# Fitting a minibinder to a BMC domain-containing protein

This site poses a mixed chemical problem: nonpolar side chains that need covering lie beside threonines, acidic groups and a loop whose backbone can form hydrogen bonds. The target is a bacterial BMC domain-containing protein, and the binder is a three-helix design of 64 residues.

Target sequence: MIELTSIAKGIYATDMMIKAANIEVVSATPVCPGKYIAIIQGDVAAVESSINAGVRASEEYLVDSFILANVHPAVFPAITATTLPDGSGALGVMESFSMASMIMAADAALKTAEIQALELRLGSGLGGKAYFTFTGDVAAVNEAVEAGKVMAMEKGLLVDVAIMPSPAKKLWQALF

Starting binder: SPNYSDAEFIALVRRSLELRRQVLASGGGDRAALREHNEIARKIIRALANGRYVDIYLRVVRAN

Predicted complex (target, then binder):
């Protein structure tokens, strides 16, 4: 992932990343206010080459970049909002100051605990904040929160956490 | 590892999106559609470990 303060430079840097190696674009979009993000997927070596090219192309507009090897595949449906809750179990929510730390925390949670990812909302309309919602049994949701906290605490970027062991039926209906 | 043809994987993703629409239209009351959706979602997620299917997935989702 790379994040920039220029949309024009962001589009250009994304083109350079695509040309540098065989990668797939997960997301390449402007985000409010006046930022641009590009998320790519591929083999570790390909992703490293592409991110390095994107970082160079970004120049002074680069805000942040990161590489996450072998991201958990459930992240993709969560980003695209194509998931469905089954209306049972516990509900967990994590909130972070940055898109990078939220993706990293979500990946750690999914790799550690038997949870279902619901939404991973990144920066759009959230003042640069991100959040991750997930379900599972209470023990799994607690494990997921602890794994994500460890990741987010290393970055100092965790905003808040909420765990609802037995969410109200009306809350589940609002999430449909 | 899953070994879907492009056409098979496209159909799987489209079926998942259709079931999602049916569950949402029922306010979550269509439990059979929800169960089938979640079974298909597990198959899709397993396939998305391979970057080949990620591009197909994103194209189908954007088109629907």
């Amino acid at each position: 992932m790379i994040e920039l303060t220029s949309i024009a430079k962001g589009i250009y840097a994304t083109d350079m990343m695509i040309k540098a190696a065989n990668i797939e674009v997960v997301s390449a979009t402007p985000v409010c206010p006046g930022k641009y993000i590009a998320i790519i997927q591929g083999d570790v070596a390909a992703v490293e080459s592409s991110i390095n090219a994107g970082v160079r192309a970004s120049e002074e507009y680069l805000v942040d970049s990161f590489i996450l090897a072998n991201v958990h595949p459930a992240v993709f449906p969560a980003i695209t909002a194509t998931t469905l809750p089954d209306g049972s179990g516990a509900l967990g929510v994590m909130e972070s100051f940055s898109m990078a730390s939220m993706i990293m925390a979500a990946d750690a949670a999914l790799k550690t605990a038997e949870i279902q990812a619901l939404e991973l909302r990144l920066g759009s309309g959230l003042g640069g904040k991100a959040y991750f919602t997930f379900t599972g049994d209470v023990a799994a949701v607690n494990e997921a929160v602890e794994a994500g906290k460890v990741m987010a605490m290393e970055k100092g970027l965790l905003v808040d956490v909420a765990i609802m062991p037995s969410p109200a039926k009306k809350l589940w209906q609002a999430l449909f | 590892s899953p070994n879907y043809s492009d056409a098979e994987f496209i159909a799987l993703v489209r079926r998942s999106l259709e079931l999602r629409r049916q569950v949402l239209a029922s306010g979550g009351g269509d439990r059979a559609a929800l169960r089938e959706h979640n079974e298909i979602a597990r198959k899709i997620i397993r396939a998305l470990a391979n970057g080949r299917y990620v591009d197909i997935y994103l194209r189908v989702v954007r088109a629907n």

All structures and outcomes here are computed predictions about the interface, not measurements. Each mutant is made from the incumbent, the best binder so far, and compared with it.

## 1. N38->Q

In which direction does N38->Q move predicted binding? Upward: it improves, and this mutant becomes the incumbent.

On binder helix 2, N38 only grazes target L84 and D86. Glutamine, one methylene longer, hydrogen-bonds to the target's L84 backbone and to Q116, so reach probably explains the gain. Binder H37 also gains a bond to that backbone, while R20 loses its bond to target T83 and L34 leaves target L84.

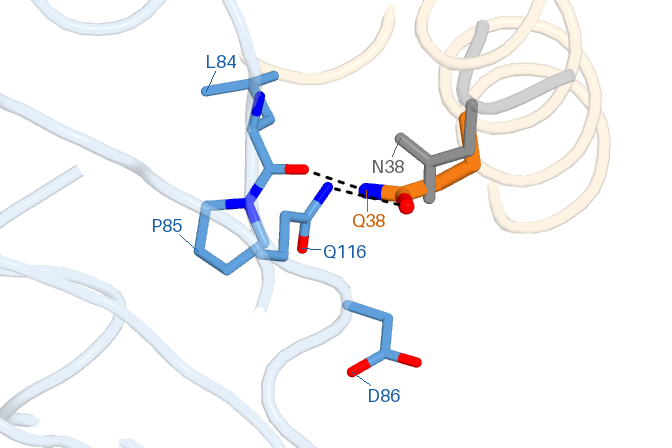
N38->Q beside target L84, D86 and Q116, with the old side chain gray, the new one orange and target residues blue. The close-ups each come from a single predicted structure, whose polar contacts are dashed; only those that persist from model to model count as bonds in the text.

## 2. V61->S

Should I expect V61->S to leave binding intact, or change it? Expect a large change for the worse.

V61 on binder helix 3 rests against target T80 and T82. Serine hardly reaches T82, suggesting that these threonines need a nonpolar partner here.

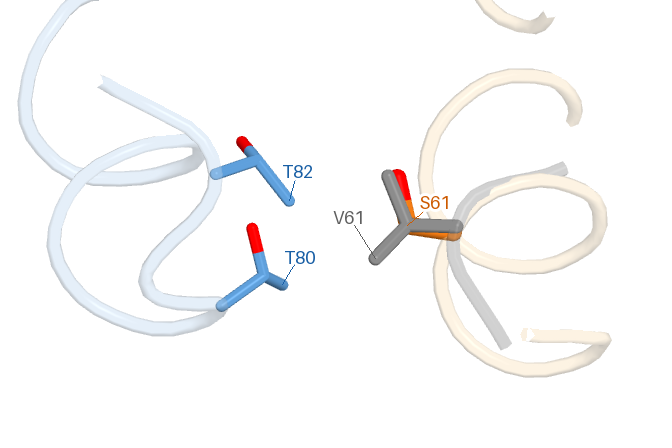
V61->S beside target T80 and T82.

## 3. R20->K

Does R20->K improve complementarity with the target? No, predicted binding is about the same, so R20 stays.

From binder helix 1, either side chain lies along target T82 and L84. Lysine adds a hydrogen bond to the target's A81 backbone without evident benefit, so the shared packing may matter more.

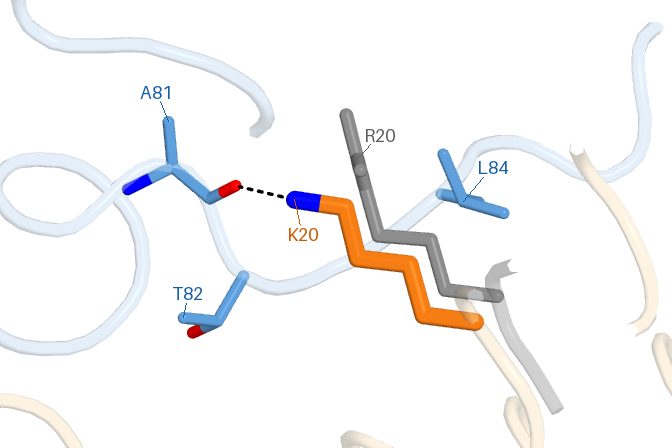
R20->K beside target A81, T82 and L84.

## 4. Q38->E + I45->M

Which way does predicted binding move with Q38->E + I45->M? Sharply downward.

On binder helix 2, methionine keeps isoleucine's contacts with target P73 and A74. Glutamate loses glutamine's hydrogen bonds and brings negative charge near target D86. That seems the likelier cause, although neither substitution is tested alone.

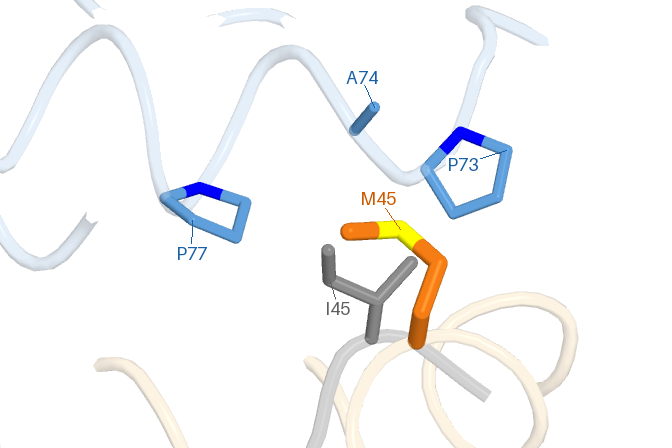
I45->M beside target P73, A74 and P77.

## 5. L24->P + V54->L

Should I expect L24->P + V54->L to alter binding? No, it is predicted to stay about level, and the incumbent remains.

Proline can strain a helix, yet here it preserves helix 1's contact with target L84. On binder helix 3, leucine keeps target F76 and also reaches Q41, for no net gain.

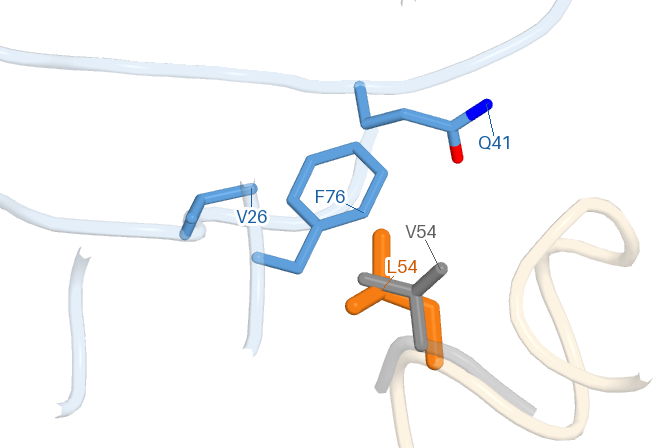
V54->L beside target V26, Q41 and F76.

## 6. Y57->F

Does Y57->F improve the fit at the interface? Yes, predicted binding improves, and F57 joins the incumbent.

Tyrosine on binder helix 3 contacts target P77 and T80 and hydrogen-bonds to T80 and T82. Phenylalanine gives up those bonds and settles against target F76 and P77. Losing the hydroxyl may free the ring to suit this nonpolar patch. A new salt bridge from binder R59 to target E24 may also help.

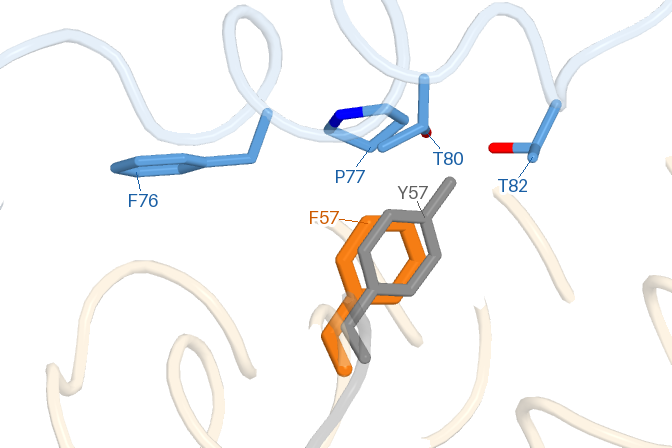
Y57->F beside target F76, P77, T80 and T82.

## 7. L34->I + L58->G

For L34->I + L58->G, what is the direction of any predicted change in binding? Steeply downward.

In the incumbent, L34 on helix 2 meets target L84 and D86, and L58 on helix 3 covers target V26. The mutant cannot be placed reliably. Glycine removes a side chain and may loosen the helix, but isoleucine's different branching could share the blame.

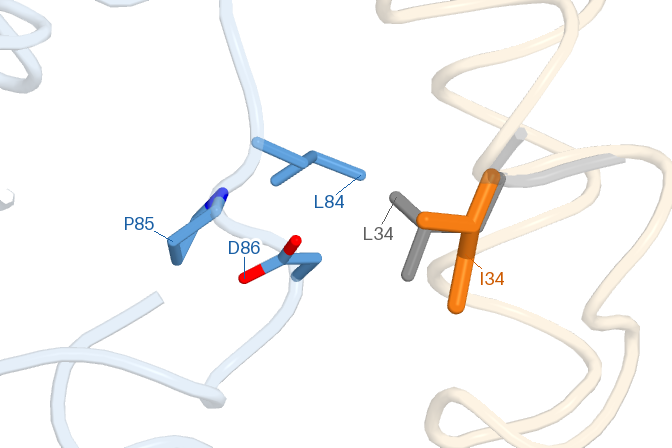
L34->I, overlaid on the incumbent's pose, beside target L84, P85 and D86.

## 8. L17->I

Should I expect binding to survive L17->I unchanged? No, it is predicted to worsen.

L17 on binder helix 1 leans on target T82, whereas isoleucine finds no consistent contact. Both are hydrophobic and equal in size, so shape is the probable difference.

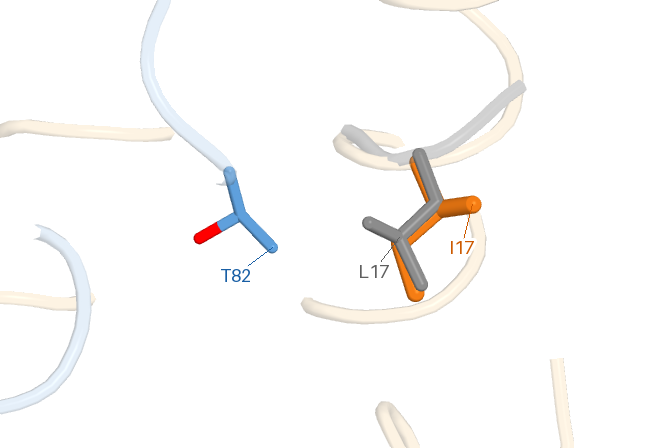
L17->I beside target T82.

## 9. A49->L

Does A49->L make the surfaces more complementary? No, modelled binding worsens.

A49 on binder helix 2 just brushes target P73. Leucine makes fuller contact, but the salt bridge between binder R59 and target E24 disappears. The added bulk may shift how the binder sits.

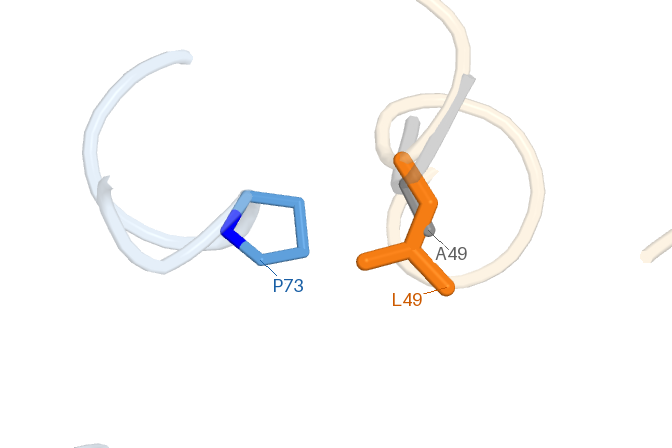
A49->L beside target P73.

## 10. R31->S + L48->V

Where does R31->S + L48->V send predicted binding? Downward: it deteriorates.

Both substitutions shorten side chains on binder helix 2. Serine loses arginine's hydrogen bond to the target's D86 backbone, and valine keeps target P73 but loses P77. Binder F57 also leaves target F76, though A49 gains target P73. Lost reach at either position could be responsible.

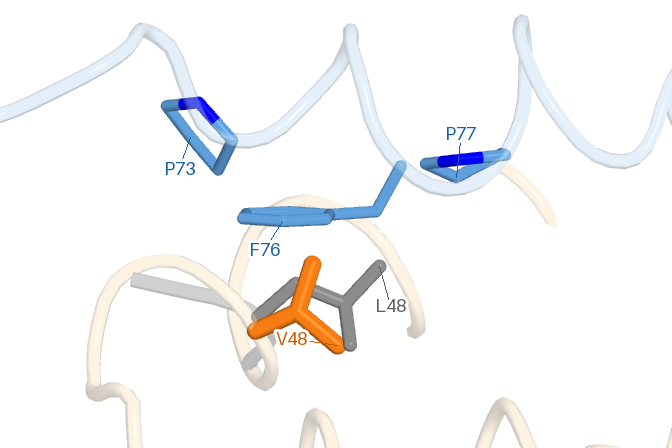
L48->V beside target P73, F76 and P77.

## 11. R62->F

Should I expect R62->F to preserve binding or change it? Expect it to become much worse.

R62 on binder helix 3 donates a hydrogen bond to the backbone of target V25. Phenylalanine lies against target V25 and V26 but has no donor, and its packing apparently cannot replace the bond to this strand.

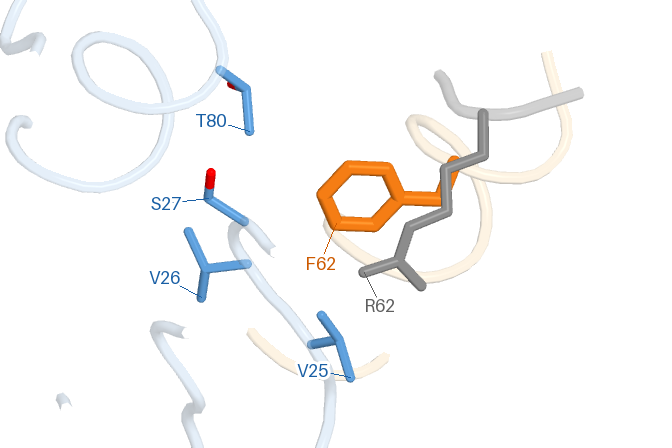
R62->F beside target V25, V26 and S27.

## 12. L24->R + H37->F

Does L24->R + H37->F improve complementarity? Yes, predicted binding improves, and both substitutions enter the incumbent.

On binder helix 1, arginine keeps target L84 and extends to F176. On helix 2, phenylalanine gives up histidine's bond to the target's L84 backbone but covers T83 as well as L84.

Binder R20 regains the target's T83 backbone, Q38 bonds to target D86 and V23 meets target F176, while R59 loses its salt bridge. A closer fit around the target loop is a plausible cause, but neither substitution can be credited alone.

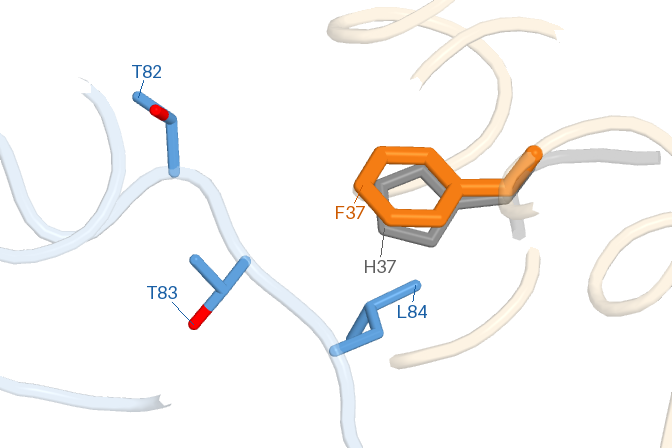
H37->F beside target T82, T83 and L84.

## 13. F57->A

In which direction, if any, does F57->A shift computed binding? Far downward.

The ring on binder helix 3 spans target F76, P77 and T80. With only a methyl group there, no dependable binding arrangement emerges, which suggests that the ring is an anchor.

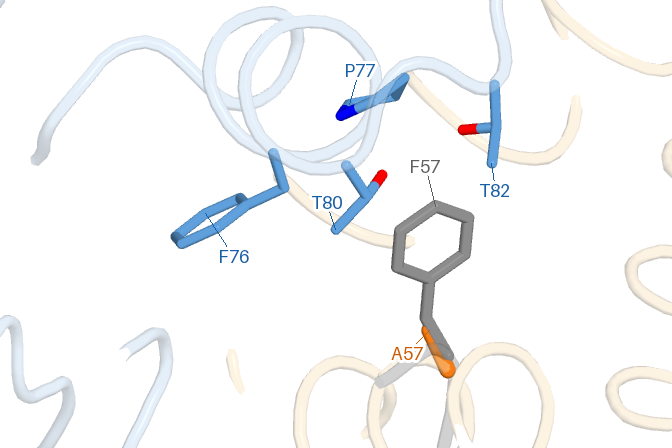
F57->A, overlaid on the incumbent's pose, beside target F76, P77 and T80.

## 14. G28->A

Should I expect G28->A to leave binding intact? Yes, the prediction is about the same, and G28 stays.

This binder loop glycine skims target F176, while alanine makes no lasting contact. Binder V23 and R24 also lose target F176, so those contacts appear dispensable.

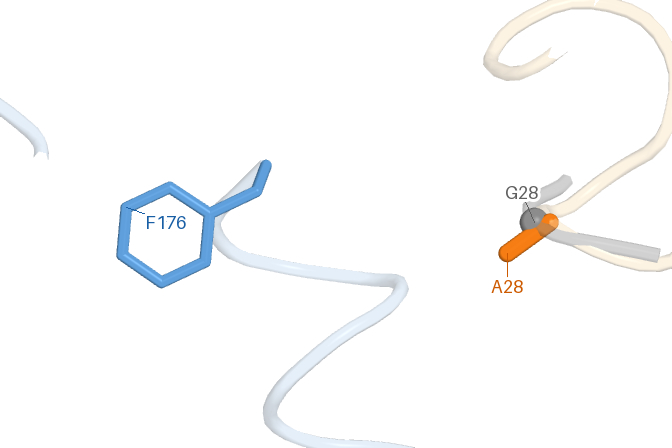
G28->A beside target F176.

## 15. L48->Y

Does L48->Y give a better match to the target? No, predicted binding is far worse.

Both side chains reach from binder helix 2 to target P73, F76 and P77, so the local contacts do not explain the drop. Binder R62 loses a bond to the target's V26 backbone, perhaps because the larger ring displaces the binder.

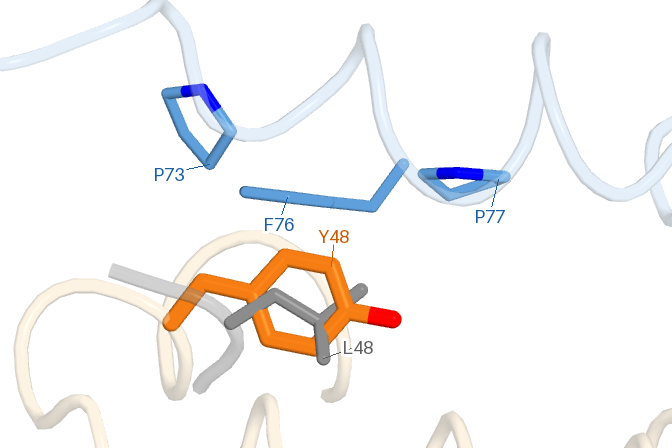
L48->Y beside target P73, F76 and P77.

## 16. F37->L + V54->I

Which way does F37->L + V54->I take modelled binding? Strongly downward.

Leucine on binder helix 2 keeps target L84 but loses T83. Binder R20 loses its T83 backbone bond too, and V23 and R24 leave target F176. Isoleucine on helix 3 keeps target F76 and adds Q41, as the tolerated leucine does in mutant 5. This points toward the missing ring, without excluding an effect of isoleucine's branching.

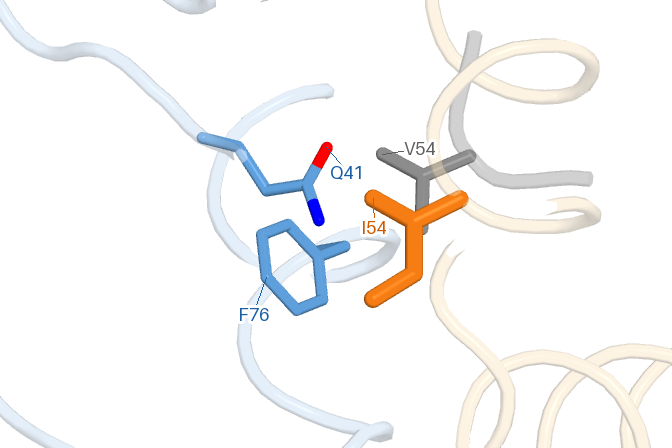
V54->I beside target Q41 and F76.

## The resulting design

The overall best is mutant 12, which carries L24->R + H37->F + N38->Q + Y57->F and is predicted to bind far better than the starting binder.

Final binder: SPNYSDAEFIALVRRSLELRRQVRASGGGDRAALREFQEIARKIIRALANGRYVDIFLRVVRAN

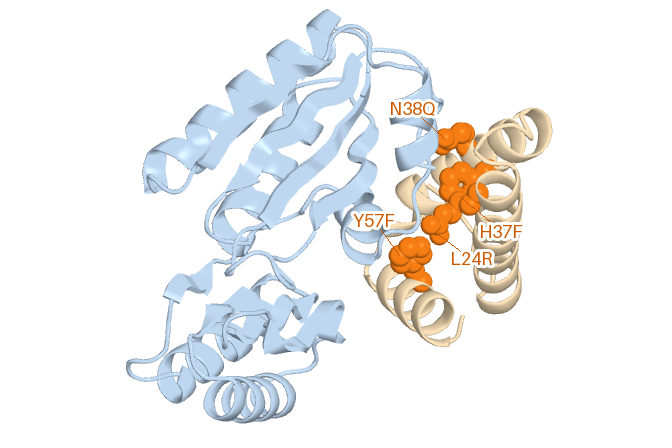
The final complex, with the target pale blue, the binder pale orange and side chains that differ from the start as orange spheres.

## What this target wants

At the target's helical patch around P73, F76 and P77, the predictions favor closely fitted nonpolar side chains: phenylalanine at binder position 57 and leucine at 48, flanked by I45 and V54, with a small residue at 49. Target T82 is best served by binder L17 and V61.

Along the target loop from T82 to D86, they favor packing combined with backbone hydrogen bonds. The binder supplies glutamine at 38, arginine or lysine at 20, and phenylalanine at 37 alongside arginine at 24. The target strand at V25 and V26 appears to want a donor such as binder R62. Binder R31, L34 and L58 seem worth keeping, though each is changed only in a pair.

The predictions argue against shrinking binder position 57, placing serine at 61 or isoleucine at 17, adding bulk at 48 or 49, and, less certainly, bringing an acid near target D86.